The starting design is a 67-residue minibinder that lays a short strand, two helices and the loops between them against FliW, a bacterial flagellar assembly factor.

The FliW sequence: MKISSKALGEIEVAEQQCFEMPAGMIGFPRLRRYALVPFPDSDVPFFWWQSLEDASLCFVLIDPGLVFSDYQVSVSAEELAEIELSEPASATVLAVVTIPENPRDMTVNLMGPLVINRAAGKAAQLVLTDSRFTTKHRILPAEASDHACAHSQSE

The starting binder: MKLIKIKVPKYKIKKGKTVEDVVEYAFNEVYEKAGDVDIASLAKEIKGLQGQYEKSLEEEIEKKKKQ

Predicted starting complex, target first:
């Protein structure tokens, strides 16, 4: 299938790369069809999540296992049923990335992961309430320059 | 209500690469799609959509706390 993307241009995607989100992405409830497109380097866990209904809407996703040890998604039976996920361990879990002007400040939304059922071609974005997770989890630790308080304290 | 936990395995970066290398690659890939002269414009558009997303995310979190 050929799709149009402002970020990716015209690209061809397989049917297995296309997903239905019954409730859409948060903030975009009426846009329900998306394509999952891996970045060209298969050794990095980054993906495009391109709307099939709005060429200008595209998210960047990451495997949260890169940035958080023992990451877990708590999901209700109702949420599993919405995406027809009968075998929870088979889910693909990805999280939205925020890409700022300084790439060292890149963050991951660990509170709002996507749970993707590749077999059914369905996905949902969840909202987790675990206090360990934040919406702006840094991929890279703060640099020494971010220790301005500590530097001024020592001097 | 009963919750089921989906565990996400730790992602292992290929030998010889760092998390910094992965972040830099991802940033450059997004920049390449924006073109050499337009990185700021695409970044603004992505940030605008991210801002809308972040506001909506905060609202959904508040709704869930009220349940």
């Amino acid at each position: 299938m050929k799709i149009s993307s402002k970020a990716l241009g015209e690209i061809e995607v397989a049917e297995q790369q296309c997903f239905e989100m019954p409730a859409g992405m948060i903030g975009f409830p009426r846009l329900r069809r998306y394509a999952l497109v891996p970045f060209p380097d298969s050794d990095v866990p980054f993906f495009w999540w391109q709307s099939l209904e709005d060429a200008s809407l595209c998210f960047v996703l990451i495997d949260p296992g890169l940035v958080f040890s023992d990451y877990q998604v708590s999901v209700s039976a109702e949420e599993l049923a919405e995406i027809e996920l009968s075998e929870p361990a088979s889910a693909t879990v990805l999280a939205v990335v925020t890409i700022p002007e300084n790439p060292r400040d890149m963050t991951v939304n660990l509170m709002g992961p996507l749970v993707i059922n590749r077999a059914a071609g369905k996905a949902a974005q969840l909202v987790l309430t675990d206090s360990r997770f934040t919406t702006k989890h840094r991929i890279l630790p703060a640099e020494a320059s971010d220790h301005a308080c500590a530097h001024s304290q020592s001097e | 209500m009963k919750l089921i936990k989906i565990k996400v395995p730790k992602y292992k970066i290929k030998k010889g690469k760092t998390v910094e290398d992965v972040v830099e690659y991802a940033f450059n890939e997004v920049y390449e799609k924006a073109g050499d002269v337009d990185i700021a414009s695409l970044a603004k558009e992505i940030k605008g959509l991210q801002g809308q997303y972040e506001k909506s995310l905060e609202e959904e979190i508040e709704k869930k706390k009220k349940q």

The binder's strand pairs with FliW's backbone at Val73 and Val75. Its first helix covers a hydrophobic surface that includes the target's Phe39, Phe46, Trp48 and Ile99, while its second runs past the target's Ile26, Thr98 and Val127. All structures and binding changes described here are computed, and none has been confirmed by measurement. Each candidate is built on the best design so far and compared with it.

The first candidate is Lys15Asn, and predicted affinity is essentially unchanged. The binder's loop lysine has no steady partner, whereas asparagine hydrogen-bonds to FliW's Asp43. Meanwhile, the binder's Lys14 loses its salt bridge to that same aspartate, so one polar interaction may simply replace another. The swap is not kept.

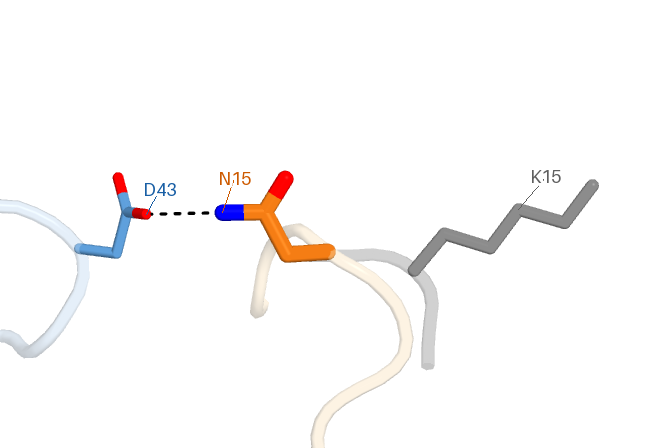
Lys15Asn beside FliW's Asp43, with the old side chain in gray, the new one in orange and the target in blue. These views use one predicted model apiece and draw its polar contacts as dashes; the description keeps to bonds found in a majority of the models.

With Val30Tyr, the binder is expected to hold FliW about as strongly as before. This first-helix position still touches the target's Trp48 and Ile99, but the larger ring reaches Val60 and gives up Phe39. There seems to be room for an aromatic side chain, with no net reward for it. Valine stays.

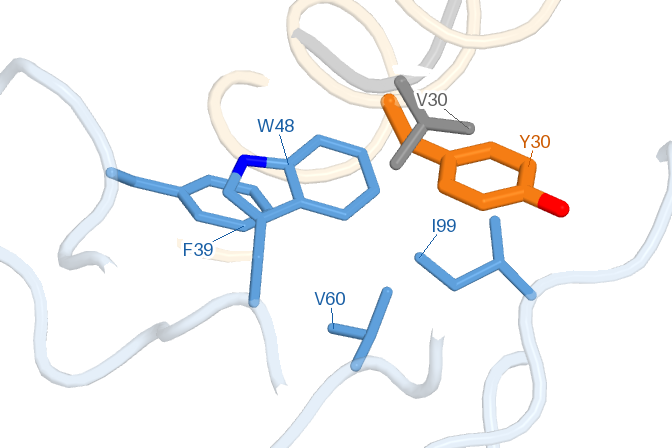
Val30Tyr among FliW's Phe39, Trp48, Val60 and Ile99.

Glu20Asp has a neutral effect on modelled binding. Although shorter by one carbon, the new acid in the first helix keeps both the salt bridge to FliW's Arg104 and the contact with its Leu140. Some second-helix packing drops away without evident cost, and the design keeps its glutamate.

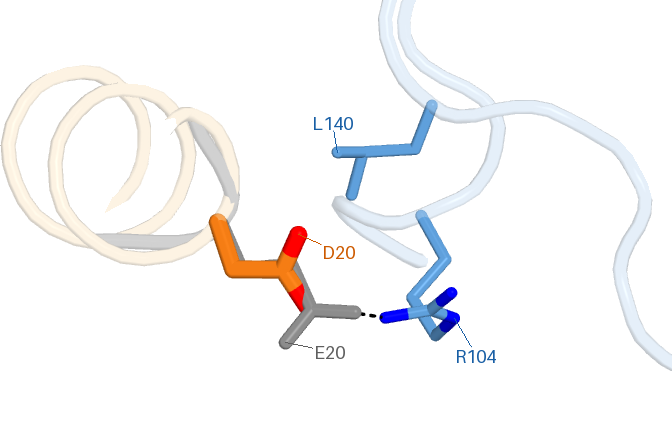
Glu20Asp with the target's Arg104 and Leu140.

The Glu60Ile/Lys64Glu candidate, set against the best design so far, is predicted to be an equivalent binder. In the second helix, position 60 trades FliW's Ile26 for Val127. At position 64, glutamate loses the lysine's hydrogen bond to the target's Val127 backbone and its packing against Val127 and Thr129. Either these contacts matter little or other shifts offset them. Neither swap is retained.

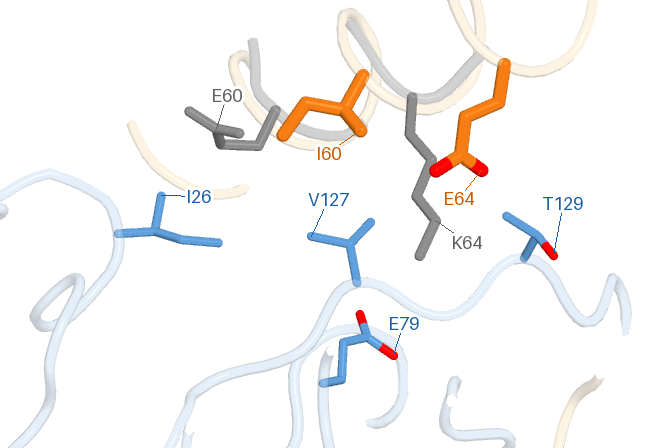
Glu60Ile/Lys64Glu near FliW's Ile26, Glu79, Val127 and Thr129.

For Pro9Ala, computed affinity is similar to that of the best design so far. Both residues only graze FliW's Asp63 and Gly65 from the loop after the strand, and proline's rigidity appears dispensable here. The binder's distant Tyr53 also loses some packing, with no clear penalty. Proline remains.

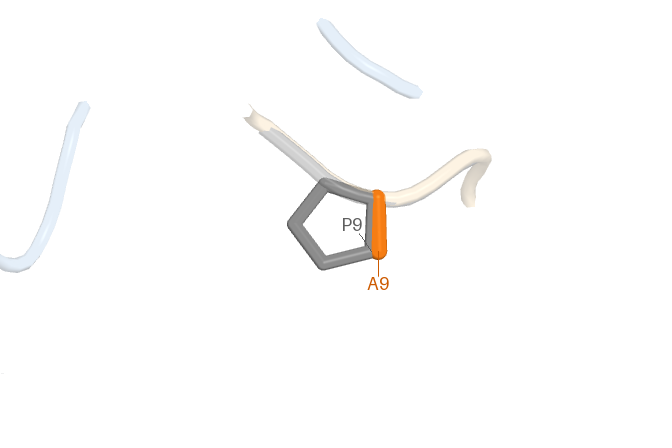
Pro9Ala, with no target residue near enough to be drawn.

After Ile13Val/Glu54Asp, predicted affinity stays about the same. Both swaps shorten a side chain. The loop valine only brushes FliW's Leu66, where isoleucine rests against it, while aspartate in the second helix preserves the salt bridge to the target's Lys136. A new salt bridge from the binder's Lys64 to FliW's Glu79 may help balance the lost packing. The pair is set aside.

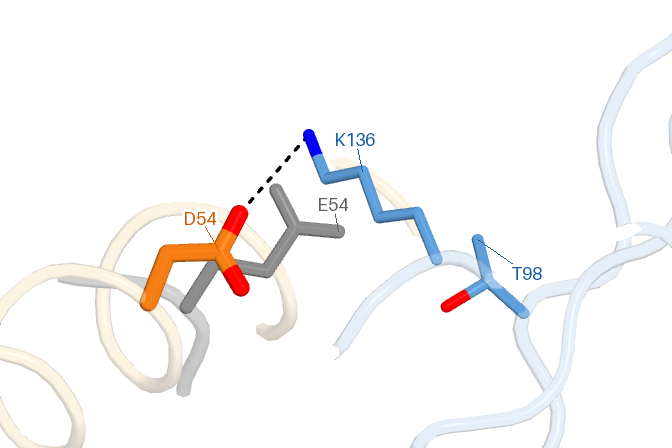
Glu54Asp beside the target's Thr98 and Lys136.

If the binder takes Ile4Leu/Ala26Ser, it is expected to bind far less strongly. Leucine maintains the strand's backbone hydrogen bond to FliW's Val75 but loses isoleucine's contacts with Leu80 and Pro88. In the first helix, serine brings a hydroxyl up against the target's hydrophobic Val44 and Phe46, and the binder's Lys17, Val19 and Val22 each lose a contact. A poorer fit on the strand and the cost of burying a polar group are both plausible causes, but the swaps come together, so neither can be singled out. Both are dropped.

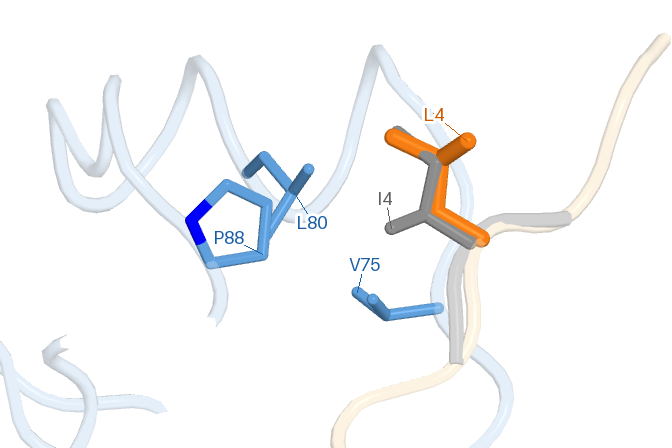
Ile4Leu with FliW's Val75, Leu80 and Pro88.

Ser56Leu comes out neutral for predicted binding. Either side chain leans on FliW's Ile26 from the second helix. Leucine might seem the better partner for an isoleucine, but contacts gained toward the end of the helix come with losses at the binder's Gln52 and Tyr53, which may cancel any benefit. Serine stays.

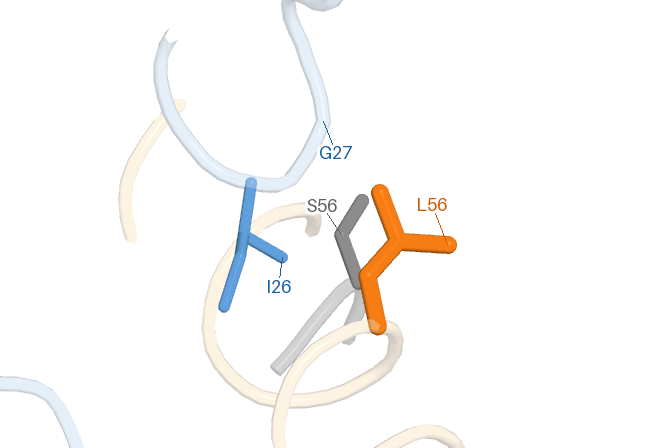
Ser56Leu next to the target's Ile26 and Gly27.

The Ala43Pro candidate is predicted to be a stronger binder than the best design so far. Alanine, in the loop between the helices, makes no lasting contact with FliW, while proline settles against the target's Thr98, Ile99 and Pro100. Its ring offers a nonpolar surface and restricts the backbone, which may hold the loop in a shape that suits this patch. The binder's Tyr31 and Ala34 gain contacts too, although some others disappear, including the salt bridge from its Glu45 to FliW's Lys6. Ala43Pro is carried forward.

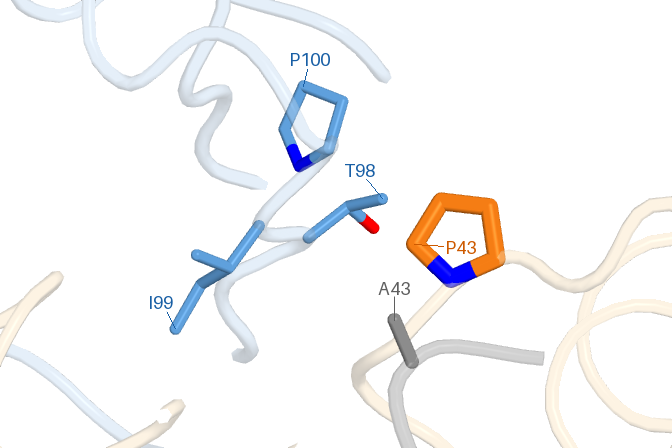
Ala43Pro with FliW's Thr98, Ile99 and Pro100, the old binder overlaid on the new pose.

For Lys15Asn, now made alongside Pro43, computed affinity is far lower than that of the best design so far. The loop lysine still has no steady partner, and the candidate cannot be placed on FliW with confidence, so contacts offer no explanation. The same swap is neutral in the starting design, a warning that a result may not transfer between backgrounds. Lysine is retained.

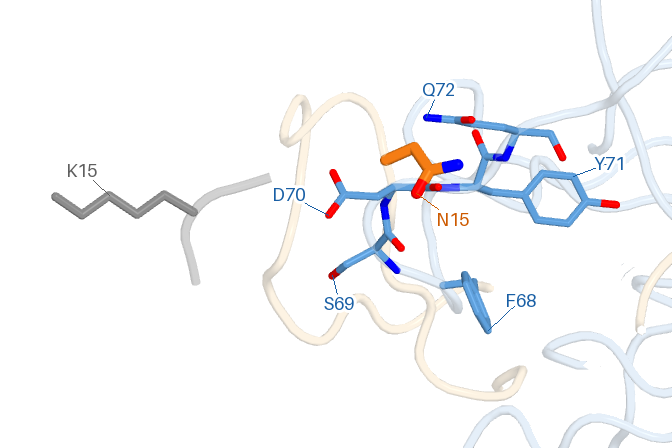
Lys15Asn superimposed on the earlier design's pose, with FliW's Phe68, Ser69, Asp70, Tyr71 and Gln72.

Predicted affinity after Lys14Leu/Ile61Asn is reduced. Leucine in the loop still touches FliW's Asp43 but cannot form the lysine's salt bridge. In the second helix, asparagine only skims the target's Met111, Val127 and Thr135, whereas isoleucine packs against Met111. Losing either the charge pair or the hydrophobic contact could account for the decline, and neither swap is kept.

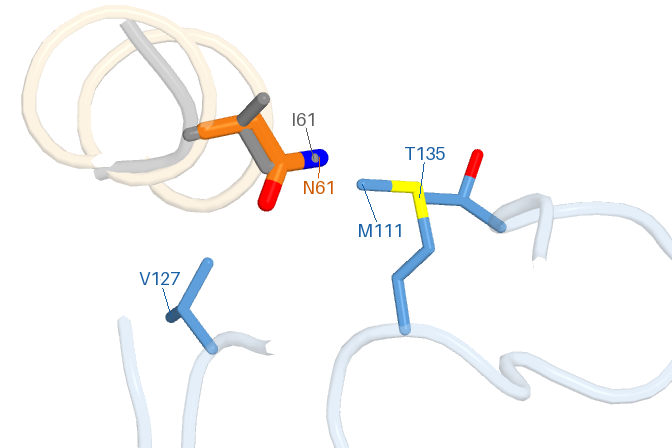
Ile61Asn near the target's Met111, Val127 and Thr135.

With Leu3Lys/Glu29Leu, the binder is expected to bind more strongly. Just ahead of the strand, lysine keeps the contacts with FliW's Ser74 and Ser76 and adds Val75. In the first helix, leucine meets the target's Phe39 and Pro40 just as glutamate does, but a nonpolar side chain probably suits those rings better, and it removes a negative charge near FliW's Asp41. How the benefit divides between the swaps is unknown. Both are carried forward.

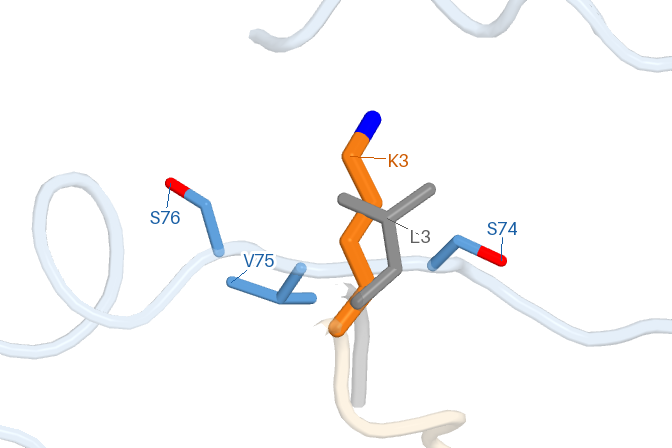
Leu3Lys along FliW's Ser74, Val75 and Ser76.

Lys33Met is unfavorable for modelled binding. Methionine, late in the first helix, keeps the contact with FliW's Trp48 and adds Leu8, so the local packing does not explain the result. The salt bridge between the binder's Glu20 and the target's Arg104 disappears, though whether that is the cause is unclear. Lysine stays.

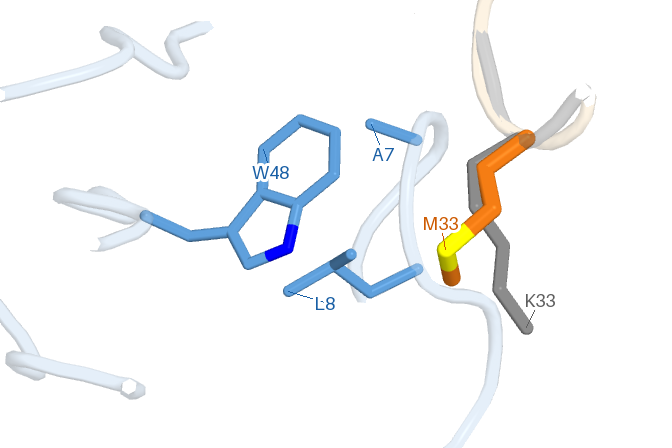
Lys33Met with the target's Ala7, Leu8 and Trp48.

Set against the best design so far, the Gln50Tyr candidate is predicted to be a stronger binder. Both residues rest on FliW's Thr98 from the second helix, but tyrosine presents a broader, more rigid face. The binder's Tyr31 also gains packing against the target's Pro100 and a hydrogen bond to its backbone, suggesting that part of the benefit is a better fit across this region. Gln50Tyr joins the design.

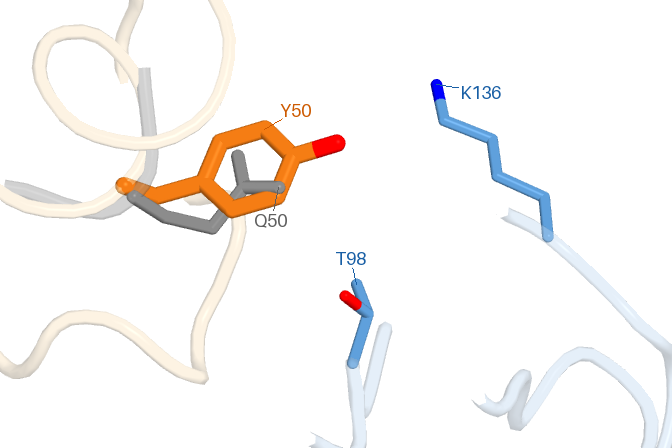
Gln50Tyr beside FliW's Thr98 and Lys136.

For Ala34Pro, computed affinity is far lower than that of the best design so far. Alanine touches FliW's Ala7, and proline loses that contact. This position also lies in the first helix, where proline cannot donate the usual backbone hydrogen bond and may distort the turn. The swap is discarded.

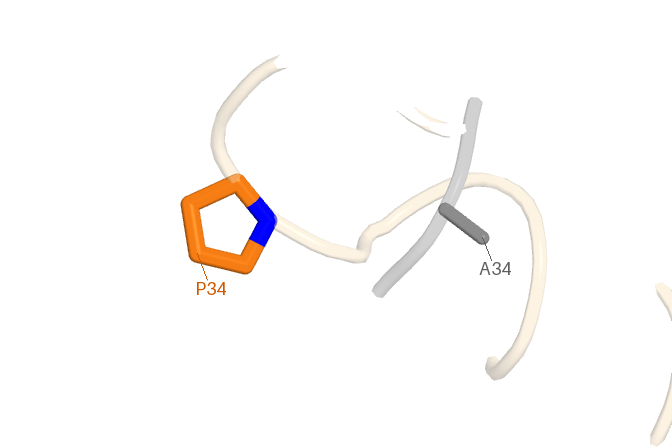
Ala34Pro, with the old binder overlaid on the new pose and no target residue close enough to show.

After Lys33Val, predicted affinity is essentially unchanged. Valine preserves the first helix's contact with FliW's Trp48, and the binder's Val37 picks up the target's Ala7. A positive charge therefore seems unnecessary at position 33, and its removal alone is unlikely to explain the methionine result. The design keeps lysine.

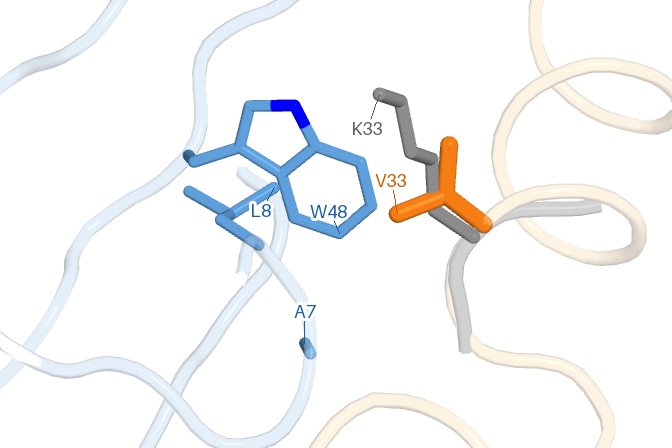
Lys33Val near FliW's Ala7, Leu8 and Trp48.

If the binder takes Val19Leu, it is expected to bind about as strongly as before. Valine, early in the first helix, touches FliW's Leu140, and the longer leucine reaches Leu66 and Ile139 as well. The extra hydrophobic contact brings no clear gain, for reasons the structure leaves open. Valine remains.

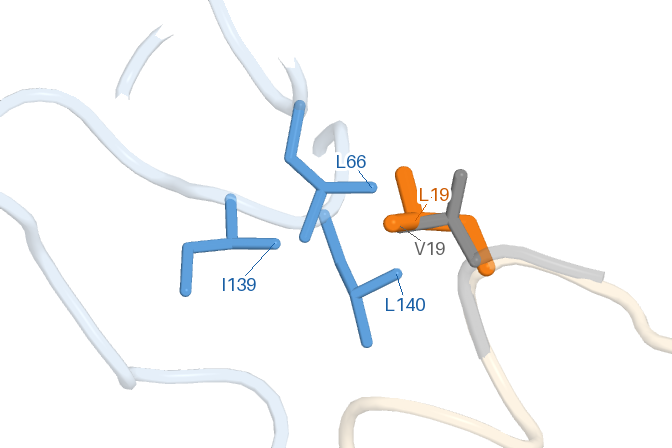
Val19Leu among the target's Leu66, Ile139 and Leu140.

The best design overall carries Leu3Lys/Glu29Leu/Ala43Pro/Gln50Tyr. It is predicted to bind far better than the starting design, and its interface is modelled with confidence.

Its sequence: MKKIKIKVPKYKIKKGKTVEDVVEYAFNLVYEKAGDVDIASLPKEIKGLYGQYEKSLEEEIEKKKKQ

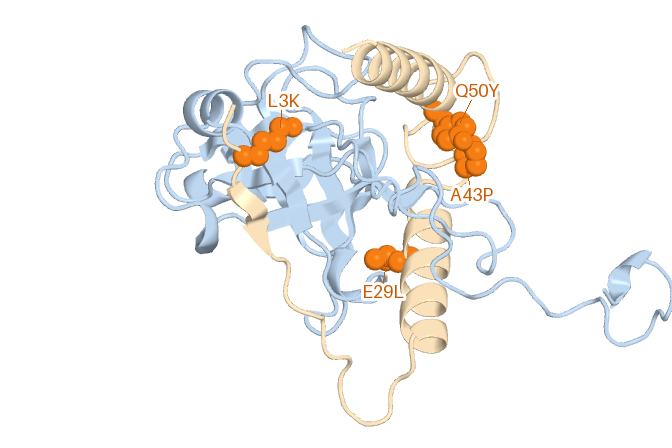
The whole final complex, with FliW in pale blue, the binder in pale orange and the side chains that differ from the start as orange spheres.

For a FliW binder, the predictions favor backbone pairing backed by broad nonpolar contact. The binder's Ile4, Ile6 and Val8 hydrogen-bond to the target's backbone while their side chains pack alongside. In the following loop, the binder's Tyr11 supplies packing and hydrogen bonds, and its Lys14 and Lys17 offer positive charges to FliW's Asp43 and Asp41. The first helix presents a hydrophobic face through Val22, Val23, Ala26, Phe27 and Val30, and the second contributes Leu49, Tyr53, Leu57 and Ile61.

The clearest predicted gains center on FliW's Thr98 to Pro100, met by a loop proline at binder position 43 and a tyrosine at 50, with the binder's Tyr31 drawn in beside them. Lysine at 3 and leucine at 29 are favored as a pair. Extra bulk at 19, 30 or 56 brings no clear benefit. The predictions argue against proline in the helix at 34, methionine at 33 and asparagine at 15 once Pro43 is present. They also disfavor Ile4Leu/Ala26Ser and Lys14Leu/Ile61Asn, pairs that each give up an existing contact and put a polar side chain by a hydrophobic part of FliW.